# Antibody replacements at a charged and aromatic site on DUF7683

A surface that mixes charged, aromatic and aliphatic side chains poses a chemical problem: a binder must cover nonpolar groups without stranding polar ones away from water. An antibody Fv was varied against such a site on a DUF7683 domain-containing protein from Flavobacterium. All structures and effects on binding were computed, not measured.

Target sequence: MIVREIAIYQKEGDKYIKSFEIDLSAEKLINILNVDTDKDPNVYMVYAINKAQFLQLQKLIPNLKEINFENVELFYECFQTK

Starting antibody: VH: QVQLQESGPGLVKPSETLSLTCTVSGGKLSTPGQYWGWIRQPPGKGLEWIGSIDSRGIPSYNPSLKSRVTISVDTSKNQFSLKMNSMTAADTAVYYCARLVRDYRPGSPNPRTLFIDYWGQGTLVTVSS VL: QSALTQPPSVSGAPGQRVAISCTGSSANIGDDNAVHWYQQLPRTAPKLLIYGNSYRPSGVPDRFSGSQSGTSASLVITGLQPEDEADYFCQSWDDDLDANVFGTGTKVTVL

In silico complex, binder last:
């Protein structure tokens, strides 16, 4: 079983803040994250999220609406649970 | 270009604690998908993974060593460290710090796809009275 | 007992082909855990040679190739060169040991 997450770090000091699960399809993530489907067709790799991508994700993910992008670094991650 | 450099004592007495530090340049410890680890090689022998720590600060340890190993990070110095208690002659080895990275497969809680893309130069630790 | 077994040594003349096996089990290579390969030149740290069974990082000559089948993997060196004389180690994850495991190592000798 796979779990897709957004991870949040402090921009200054690089401290981990939190992660939360997201419910977006690989197809939608490919488009938003500009995934190289020859290398990562299922979107299993880690992706840093830039401001343009953040604004697109913010429309789809309520947890991002209270985030000040200028204070954080955001990453997409994918995990396999047992 | 990422570079890793081990530092610490080359000689440890039996029953004492080994303390090693790895200084990282050209990269950040808190980069998701990157792991920072320790591998050892007894002279003339093979390689053994000791453990690694992820970007969230969560360590994974070789279960054969877990009871006496601690890996930690200091992001302000861009350093990570190894502490290994109760050293014996069998622990005499070259100790490498390393960056491990995830291939394209998902990982967690088991880092099933990690490979080592950068190795430190290694430091010999001898356990002797 | 090592989870990944390699022949202790292989040899070949310059220009020849050598193959190094990495024999695992259903708990590691046979559970679709990727195999990685490292070259260790004398008195140096290991360096990445192949990852993800068959991918070469930038700077590794195409005469090095990797493959995986069943519970085993293979590293092939074609066009053997004197500078290829080194120790070679495979690596994978073992689900039973809950650890990264390295092969027993293979010394390649160039005759």
């Amino acid at each position: 079983m796979i779990v897709r997450e957004i991870a949040i770090y402090q921009k200054e000091g690089d401290k981990y803040i939190k992660s939360f699960e997201i419910d977006l399809s690989a197809e939608k993530l490919i488009n938003i994250l500009n995934v190289d489907t020859d290398k990562d067709p299922n979107v299993y790799m880690v992706y840093a999220i830039n401001k343009a991508q953040f604004l697109q994700l913010q429309k789809l993910i309520p947890n991002l609406k209270e985030i000040n992008f200028e204070n954080v670094e955001l990453f997409y991650e994918c995990f396999q649970t047992k | 270009q990422v570079q890793l450099q081990e530092s610490g004592p080359g000689l440890v007495k039996p029953s004492e604690t080994l303390s090693l530090t790895c200084t990282v340049s050209g990269g950040k410890l808190s980069t998701p998908g990157q792991y920072w680890g320790w591998i050892r090689q007894p002279p003339g022998k093979g390689l053994e993974w000791i453990g690694s720590i992820d970007s969230r600060g969560i360590p994974s340890y070789n279960p054969s060593l877990k009871s006496r190993v601690t890996i930690s990070v200091d992001t302000s110095k861009n350093q990570f460290s190894l502490k290994m208690n109760s050293m014996t002659a069998a622990d005499t080895a070259v100790y490498y710090c390393a960056r491990l990275v995830r291939d394209y497969r998902p990982g967690s809680p088991n880092p099933r796809t990690l490979f080592i893309d950068y190795w430190g130069q290694g430091t010999l630790v001898t356990v002797s009275s | 007992q090592s989870a990944l077994t390699q022949p202790p040594s292989v040899s070949g003349a310059p220009g020849q082909r050598v193959a190094i096996s990495c024999t695992g089990s259903s708990a590691n290579i046979g559970d679709d855990n990727a195999v990685h390969w490292y070259q260790q030149l004398p008195r140096t740290a290991p360096k990445l040679l192949i990852y993800g069974n068959s991918y070469r990082p930038s700077g590794v000559p195409d005469r090095f190739s990797g493959s995986q089948s069943g519970t085993s993997a293979s590293l092939v060196i074609t066009g053997l060169q004197p500078e290829d004389e080194a120790d070679y180690f495979c690596q994978s994850w073992d689900d039973d040991l809950d650890a990264n495991v390295f092969g027993t190592g293979t010394k390649v000798t160039v005759l």

Numbering is sequential along each chain, and antibody residues are marked heavy or light. Each candidate was compared with the working design, the best so far. The starting antibody had no reliably modelled binding position.

## Heavy S to K at position 30 and G to I at position 33

These CDR-H1 replacements were predicted to weaken binding and were discarded. Both added bulk, but neither antibody could be placed reliably, leaving the comparison uncertain and unexplained.

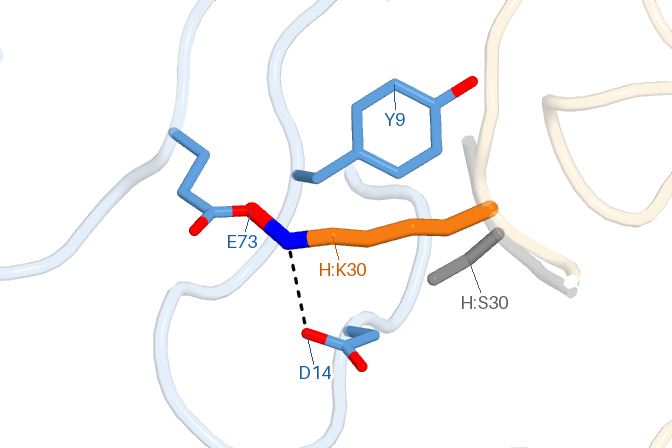
Heavy S to K at position 30 is shown near target Y9, D14 and E73, with the old side chain gray, the new one orange and target residues blue. Dashes in these pictures mark polar contacts in a single prediction; only those that persist from model to model count as bonds in the text.

## Heavy N to D at position 110

Predicted affinity rose with this CDR-H3 replacement, and the candidate became the working design. The antibody now had a defined position, but heavy D110 only grazed target Q80, too little to explain the gain.

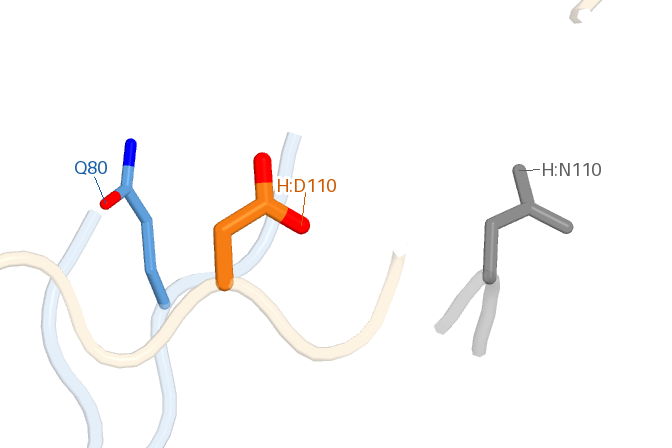
Heavy N to D at position 110 is shown near target Q80, with the old binder laid onto the new pose.

## Heavy R to E at position 112 and light N to S at position 100

The pair was predicted to be harmless but no improvement, and was not kept. In CDR-H3, heavy R112 had rested against the like-charged target K82, whereas glutamate found no lasting partner. Losing a salt bridge between heavy R102 and target E77 may have offset any relief of repulsion. Light position 100, in CDR-L3, remained unengaged.

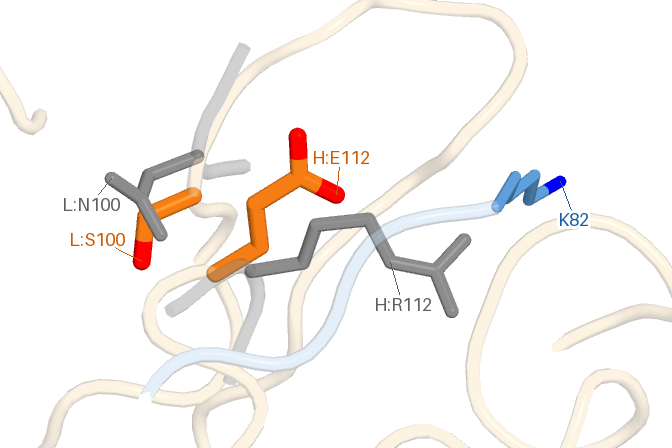
Heavy R to E at position 112 and light N to S at position 100 are shown with target K82.

## Heavy S to L at position 30 and D to Y at position 103

The modelled interaction got stronger, and both replacements were carried forward. Heavy S30 had touched target Y9 and D14, hydrogen bonding to the D14 backbone. Leucine offered Y9 a greasier partner and bonded to D14 through its own backbone. Heavy position 103, in CDR-H3, had no persistent contact before or after.

Backbone-mediated hydrogen bonds also appeared from heavy L29, S55 and P109 to target D14, Y9 and Q80, respectively. Heavy K28 lost its salt bridge to target D14, as did heavy R102 to target E77. Neither replacement could be credited alone.

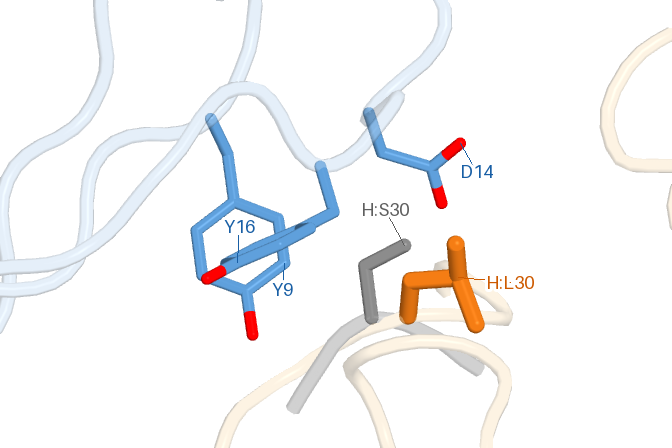
Heavy S to L at position 30 is shown with target Y9, D14 and Y16.

## Heavy P to D at position 32, P to F at position 106 and S to G at position 108

Predicted affinity fell sharply, the antibody could no longer be placed reliably, and the candidate was dropped. In CDR-H1, heavy P32 had nestled against target Y9, V46, F75 and E77, a mostly nonpolar patch whose acid might also repel aspartate. In CDR-H3, heavy P106 had only brushed target N42 and Y44, while glycine removed the heavy S108 hydroxyl, at a residue that had hydrogen bonded to target Q80. Any of these changes could have contributed.

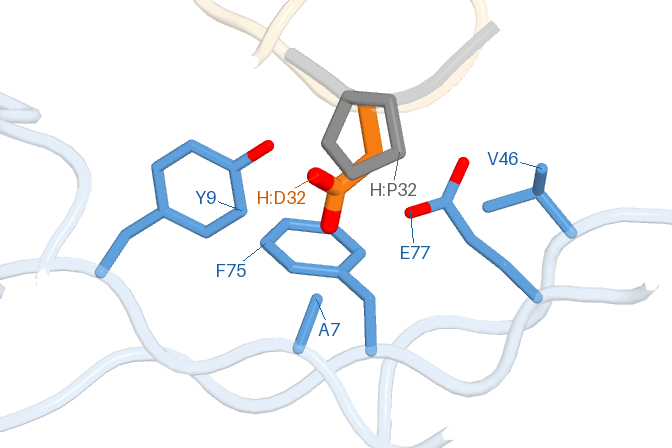
Heavy P to D at position 32 is shown near target A7, Y9, V46, F75 and E77, with the variant laid onto the earlier pose.

## Heavy G to E at position 57, heavy Y to F at position 104 and light Y to N at position 55

Together these replacements were predicted to be helpful, and they entered the working design. In CDR-H2, heavy E57 formed a salt bridge with target K15 where glycine had no lasting contact. Heavy F104, in CDR-H3, kept tyrosine's contacts with target Y44 and M45 and added V46. Light position 55, in CDR-L2, stayed unengaged.

Heavy L30 now lay against target D14 and K15, while heavy L29, L30 and S55 lost their backbone hydrogen bonds. The charge pair and the less polar ring were both plausible contributors.

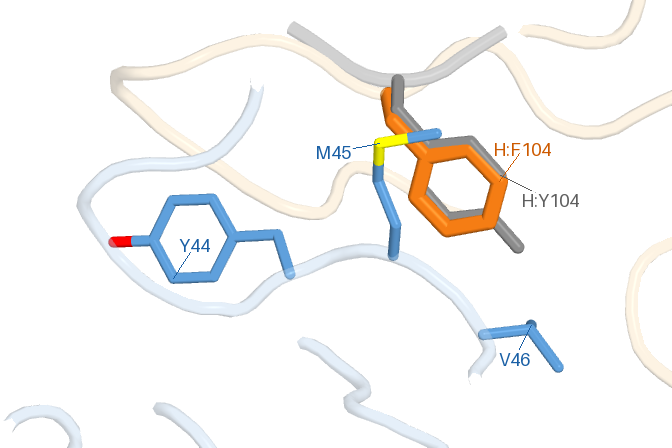
Heavy Y to F at position 104 is shown with target Y44, M45 and V46.

## Heavy K to P at position 28 and D to S at position 110

Predicted affinity was much lower, so neither replacement was retained. Heavy K28, in CDR-H1, had formed salt bridges with target D14 and E73; uncharged proline merely skimmed D14. Heavy position 110 still grazed target Q80, and heavy F104 lost target V46. The missing charge pairs offered a likely explanation, although position 110 had mattered earlier despite little contact.

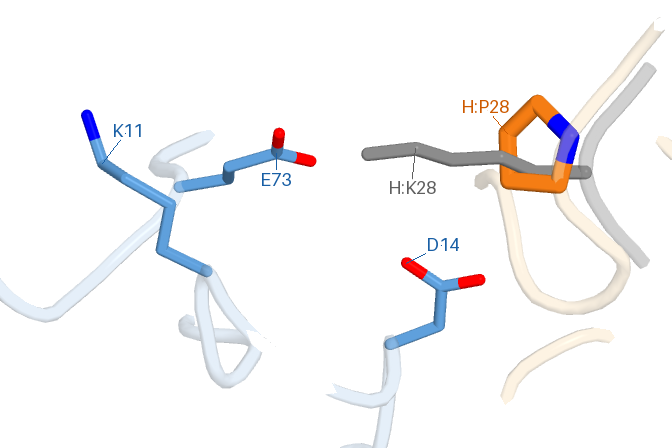
Heavy K to P at position 28 is shown with target K11, D14 and E73.

## Heavy R to S at position 105, light W to Y at position 93 and light N to Q at position 100

This combination was predicted to strengthen binding and became the working design. Heavy position 105, in CDR-H3, only brushed target Y44 with either side chain, and neither CDR-L3 position held a contact before or after. Heavy F104 lost target V46. The contacts did not account for the gain.

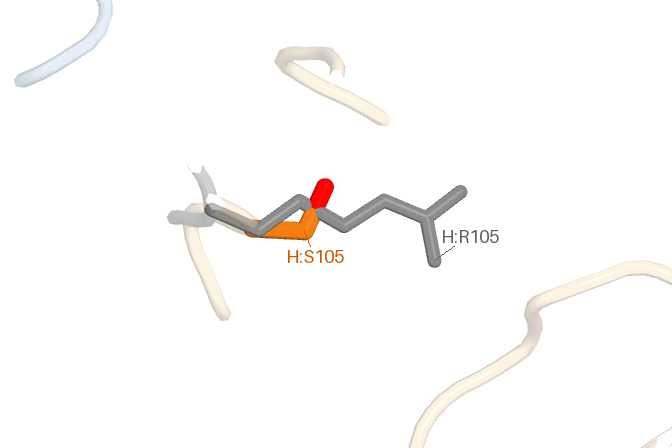
Heavy R to S at position 105 is shown, with no target residue close enough to draw.

## Heavy F to G at position 104

With glycine, the modelled interaction got much weaker, and phenylalanine stayed. Removing the ring abolished packing against target Y44 and M45. Nearby heavy R102 also lost its hydrogen bond to the target C78 backbone and its contact with F79, suggesting that the ring helped steady the loop.

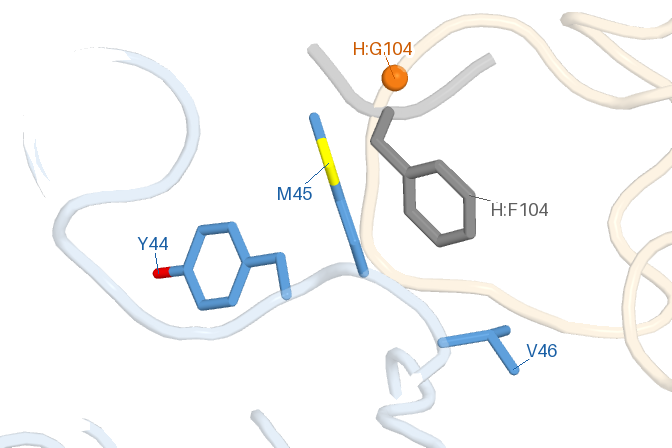
Heavy F to G at position 104 is shown with target Y44, M45 and V46.

## Heavy F to Y at position 115

Adding this hydroxyl in CDR-H3 left predicted affinity essentially unchanged, and the replacement was not adopted. Neither ring engaged the target persistently.

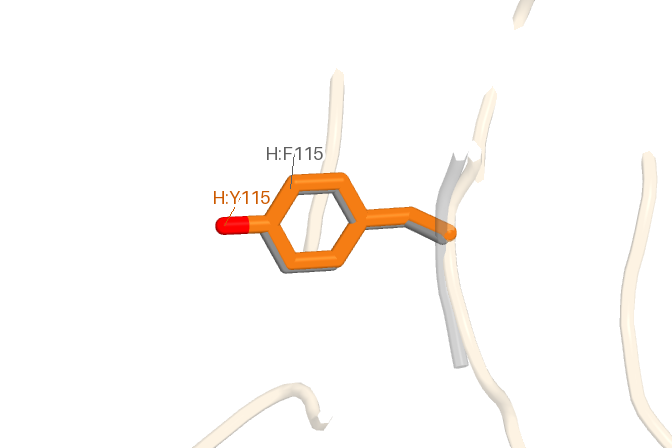
Heavy F to Y at position 115 is shown, with no target residue within drawing range.

## Heavy F to M at position 104

Methionine was predicted to be harmful and was set aside. Its flexible side chain kept target Y44 but lost M45. Heavy R102 regained its salt bridge with target E77, which apparently did not compensate.

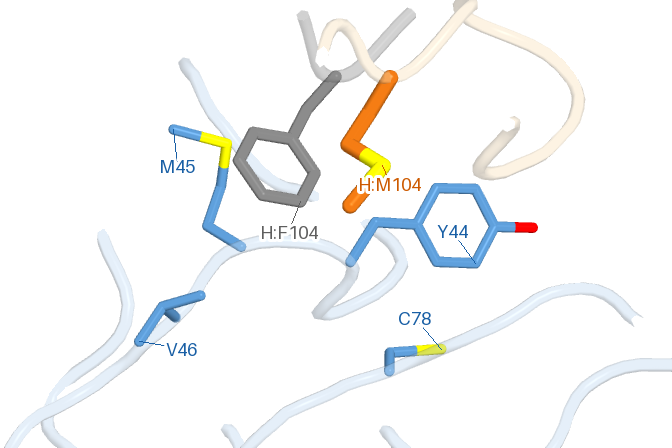
Heavy F to M at position 104 is shown with target Y44, M45, V46 and C78.

## Heavy F to L at position 104

Predicted affinity fell with leucine, leaving the working design unchanged. This side chain kept target M45 but lost Y44, and heavy P32 lost target V46. Nonpolar character alone seemed insufficient here.

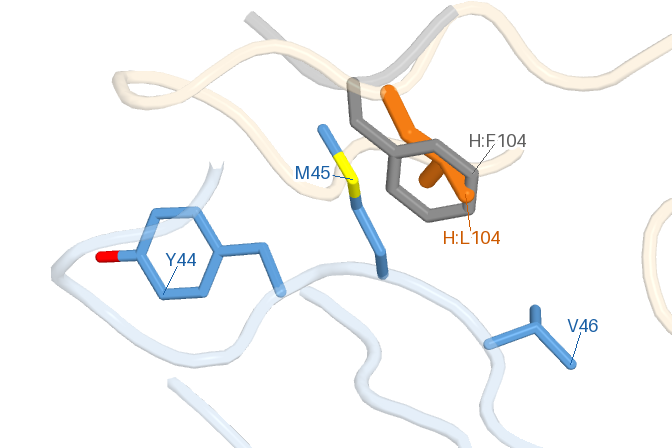
Heavy F to L at position 104 is shown with target Y44, M45 and V46.

## Heavy F to R at position 104 and P to I at position 109

These CDR-H3 replacements were predicted to weaken binding greatly and were discarded. Charged arginine scarcely reached target Y44 and missed M45. Heavy P109 had fitted against target I2, Y44, C78, F79 and Q80, whereas isoleucine kept only Q80. Heavy R102 also lost target C78 and F79. Lost packing probably mattered, but the replacements' shares could not be separated.

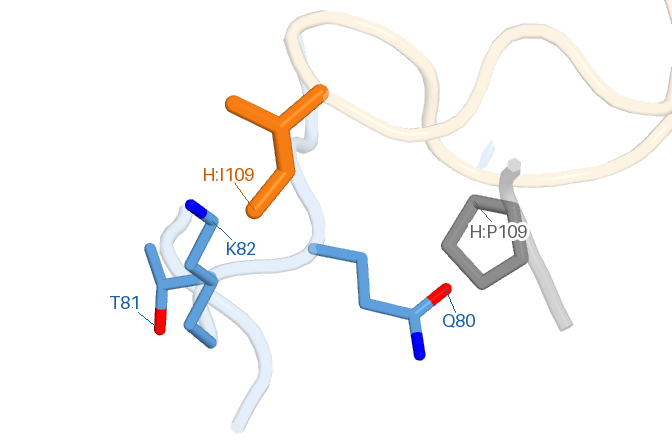
Heavy P to I at position 109 is shown near target Q80, T81 and K82, with the old binder laid onto the new pose.

## Heavy S to Q at position 55, F to S at position 104 and P to L at position 106

The candidate had far lower predicted affinity and was not kept. In CDR-H2, heavy Q55 still touched target Y9 but lacked serine's hydrogen bond to it. Small, polar heavy S104 lost target M45 and only skimmed Y44. Heavy L106, replacing a marginally engaged proline, gained packing against target P41 and a backbone hydrogen bond to N42, apparently too little to offset the losses.

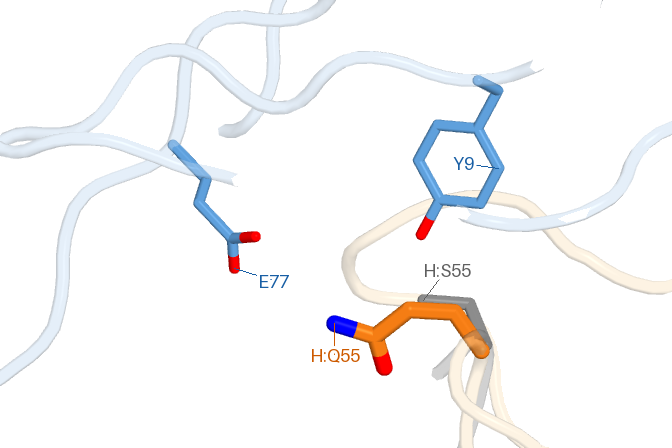
Heavy S to Q at position 55 is shown with target Y9 and E77.

## Heavy F to V at position 104

Valine was predicted to be harmless, but offered no advantage and was not adopted. It touched both target Y44 and M45, although heavy R102 lost target F79. Since methionine and leucine each missed one of these partners, reaching both appeared more important than size or aromaticity.

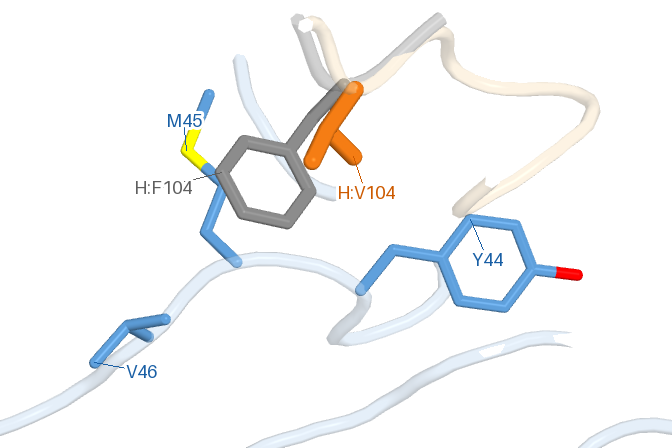
Heavy F to V at position 104 is shown with target Y44, M45 and V46.

## Heavy R to Y at position 56

This CDR-H2 replacement made the modelled interaction far weaker, so arginine remained. Heavy R56 had formed salt bridges with target E5 and E77, hydrogen bonded to S19 and lain against Y16. Tyrosine kept Y16 and hydrogen bonded to E77, but left both acids without that countercharge, the likely cause. New contacts from heavy L30 and S55 to target Y9, and from heavy F104 to target V46, did not make up the loss.

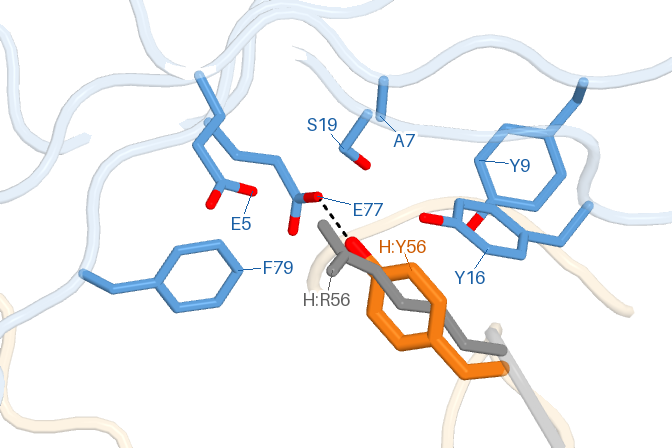
Heavy R to Y at position 56 is shown with target E5, A7, Y9, Y16, S19, E77 and F79.

## Heavy P to L at position 32

Predicted affinity fell steeply, and leucine was discarded. Proline had fitted against target Y9, V46, F75 and E77; the candidate had no dependable placement. Because leucine is also nonpolar, proline's compact shape or backbone restraint probably mattered, consistent with the earlier candidate carrying aspartate here.

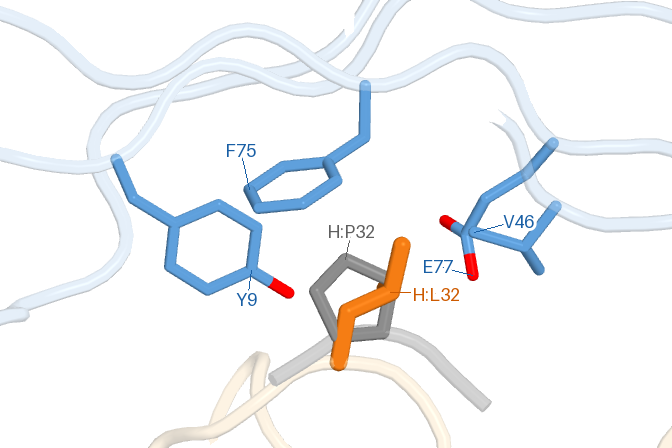
Heavy P to L at position 32 is shown with target Y9, V46, F75 and E77.

## The overall best design

The best design combined heavy L30, E57, Y103, F104, S105 and D110 with light N55, Y93 and Q100. Its interface was confidently modelled, and its predicted affinity was far higher than at the start.

Final antibody: VH: QVQLQESGPGLVKPSETLSLTCTVSGGKLLTPGQYWGWIRQPPGKGLEWIGSIDSREIPSYNPSLKSRVTISVDTSKNQFSLKMNSMTAADTAVYYCARLVRYFSPGSPDPRTLFIDYWGQGTLVTVSS VL: QSALTQPPSVSGAPGQRVAISCTGSSANIGDDNAVHWYQQLPRTAPKLLIYGNSNRPSGVPDRFSGSQSGTSASLVITGLQPEDEADYFCQSYDDDLDAQVFGTGTKVTVL

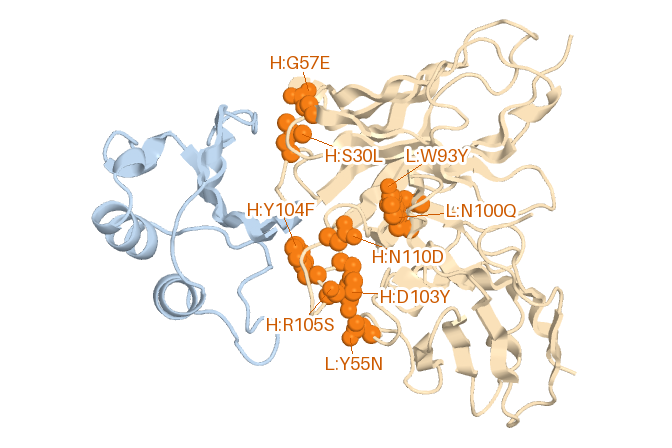
The final complex is shown with the target pale blue, the binder pale orange and side chains that differ from the start as orange spheres.

## What the target favored

The predictions favored an interface carried by the heavy loops. Single replacements gave the clearest support to compact proline at heavy 32 against target Y9, V46, F75 and E77, arginine at heavy 56 pairing with target E5 and E77, and phenylalanine or valine at heavy 104 reaching both target Y44 and M45. Aspartate was preferred to asparagine at heavy 110, for unclear reasons.

Combined replacements gave less direct support to heavy K28 beside target D14 and E73, heavy E57 opposite target K15, and heavy L30 against target D14 and K15. The same held for hydroxyls at heavy 55 and 108, bonding to target Y9 and Q80, and for heavy P109 in the patch around target F79. Heavy R102 and P111 also touched that patch but were never varied.

The predictions argued against removing positive charge near the target's acids, exchanging closely packed prolines, or using a side chain at heavy 104 that missed either partner.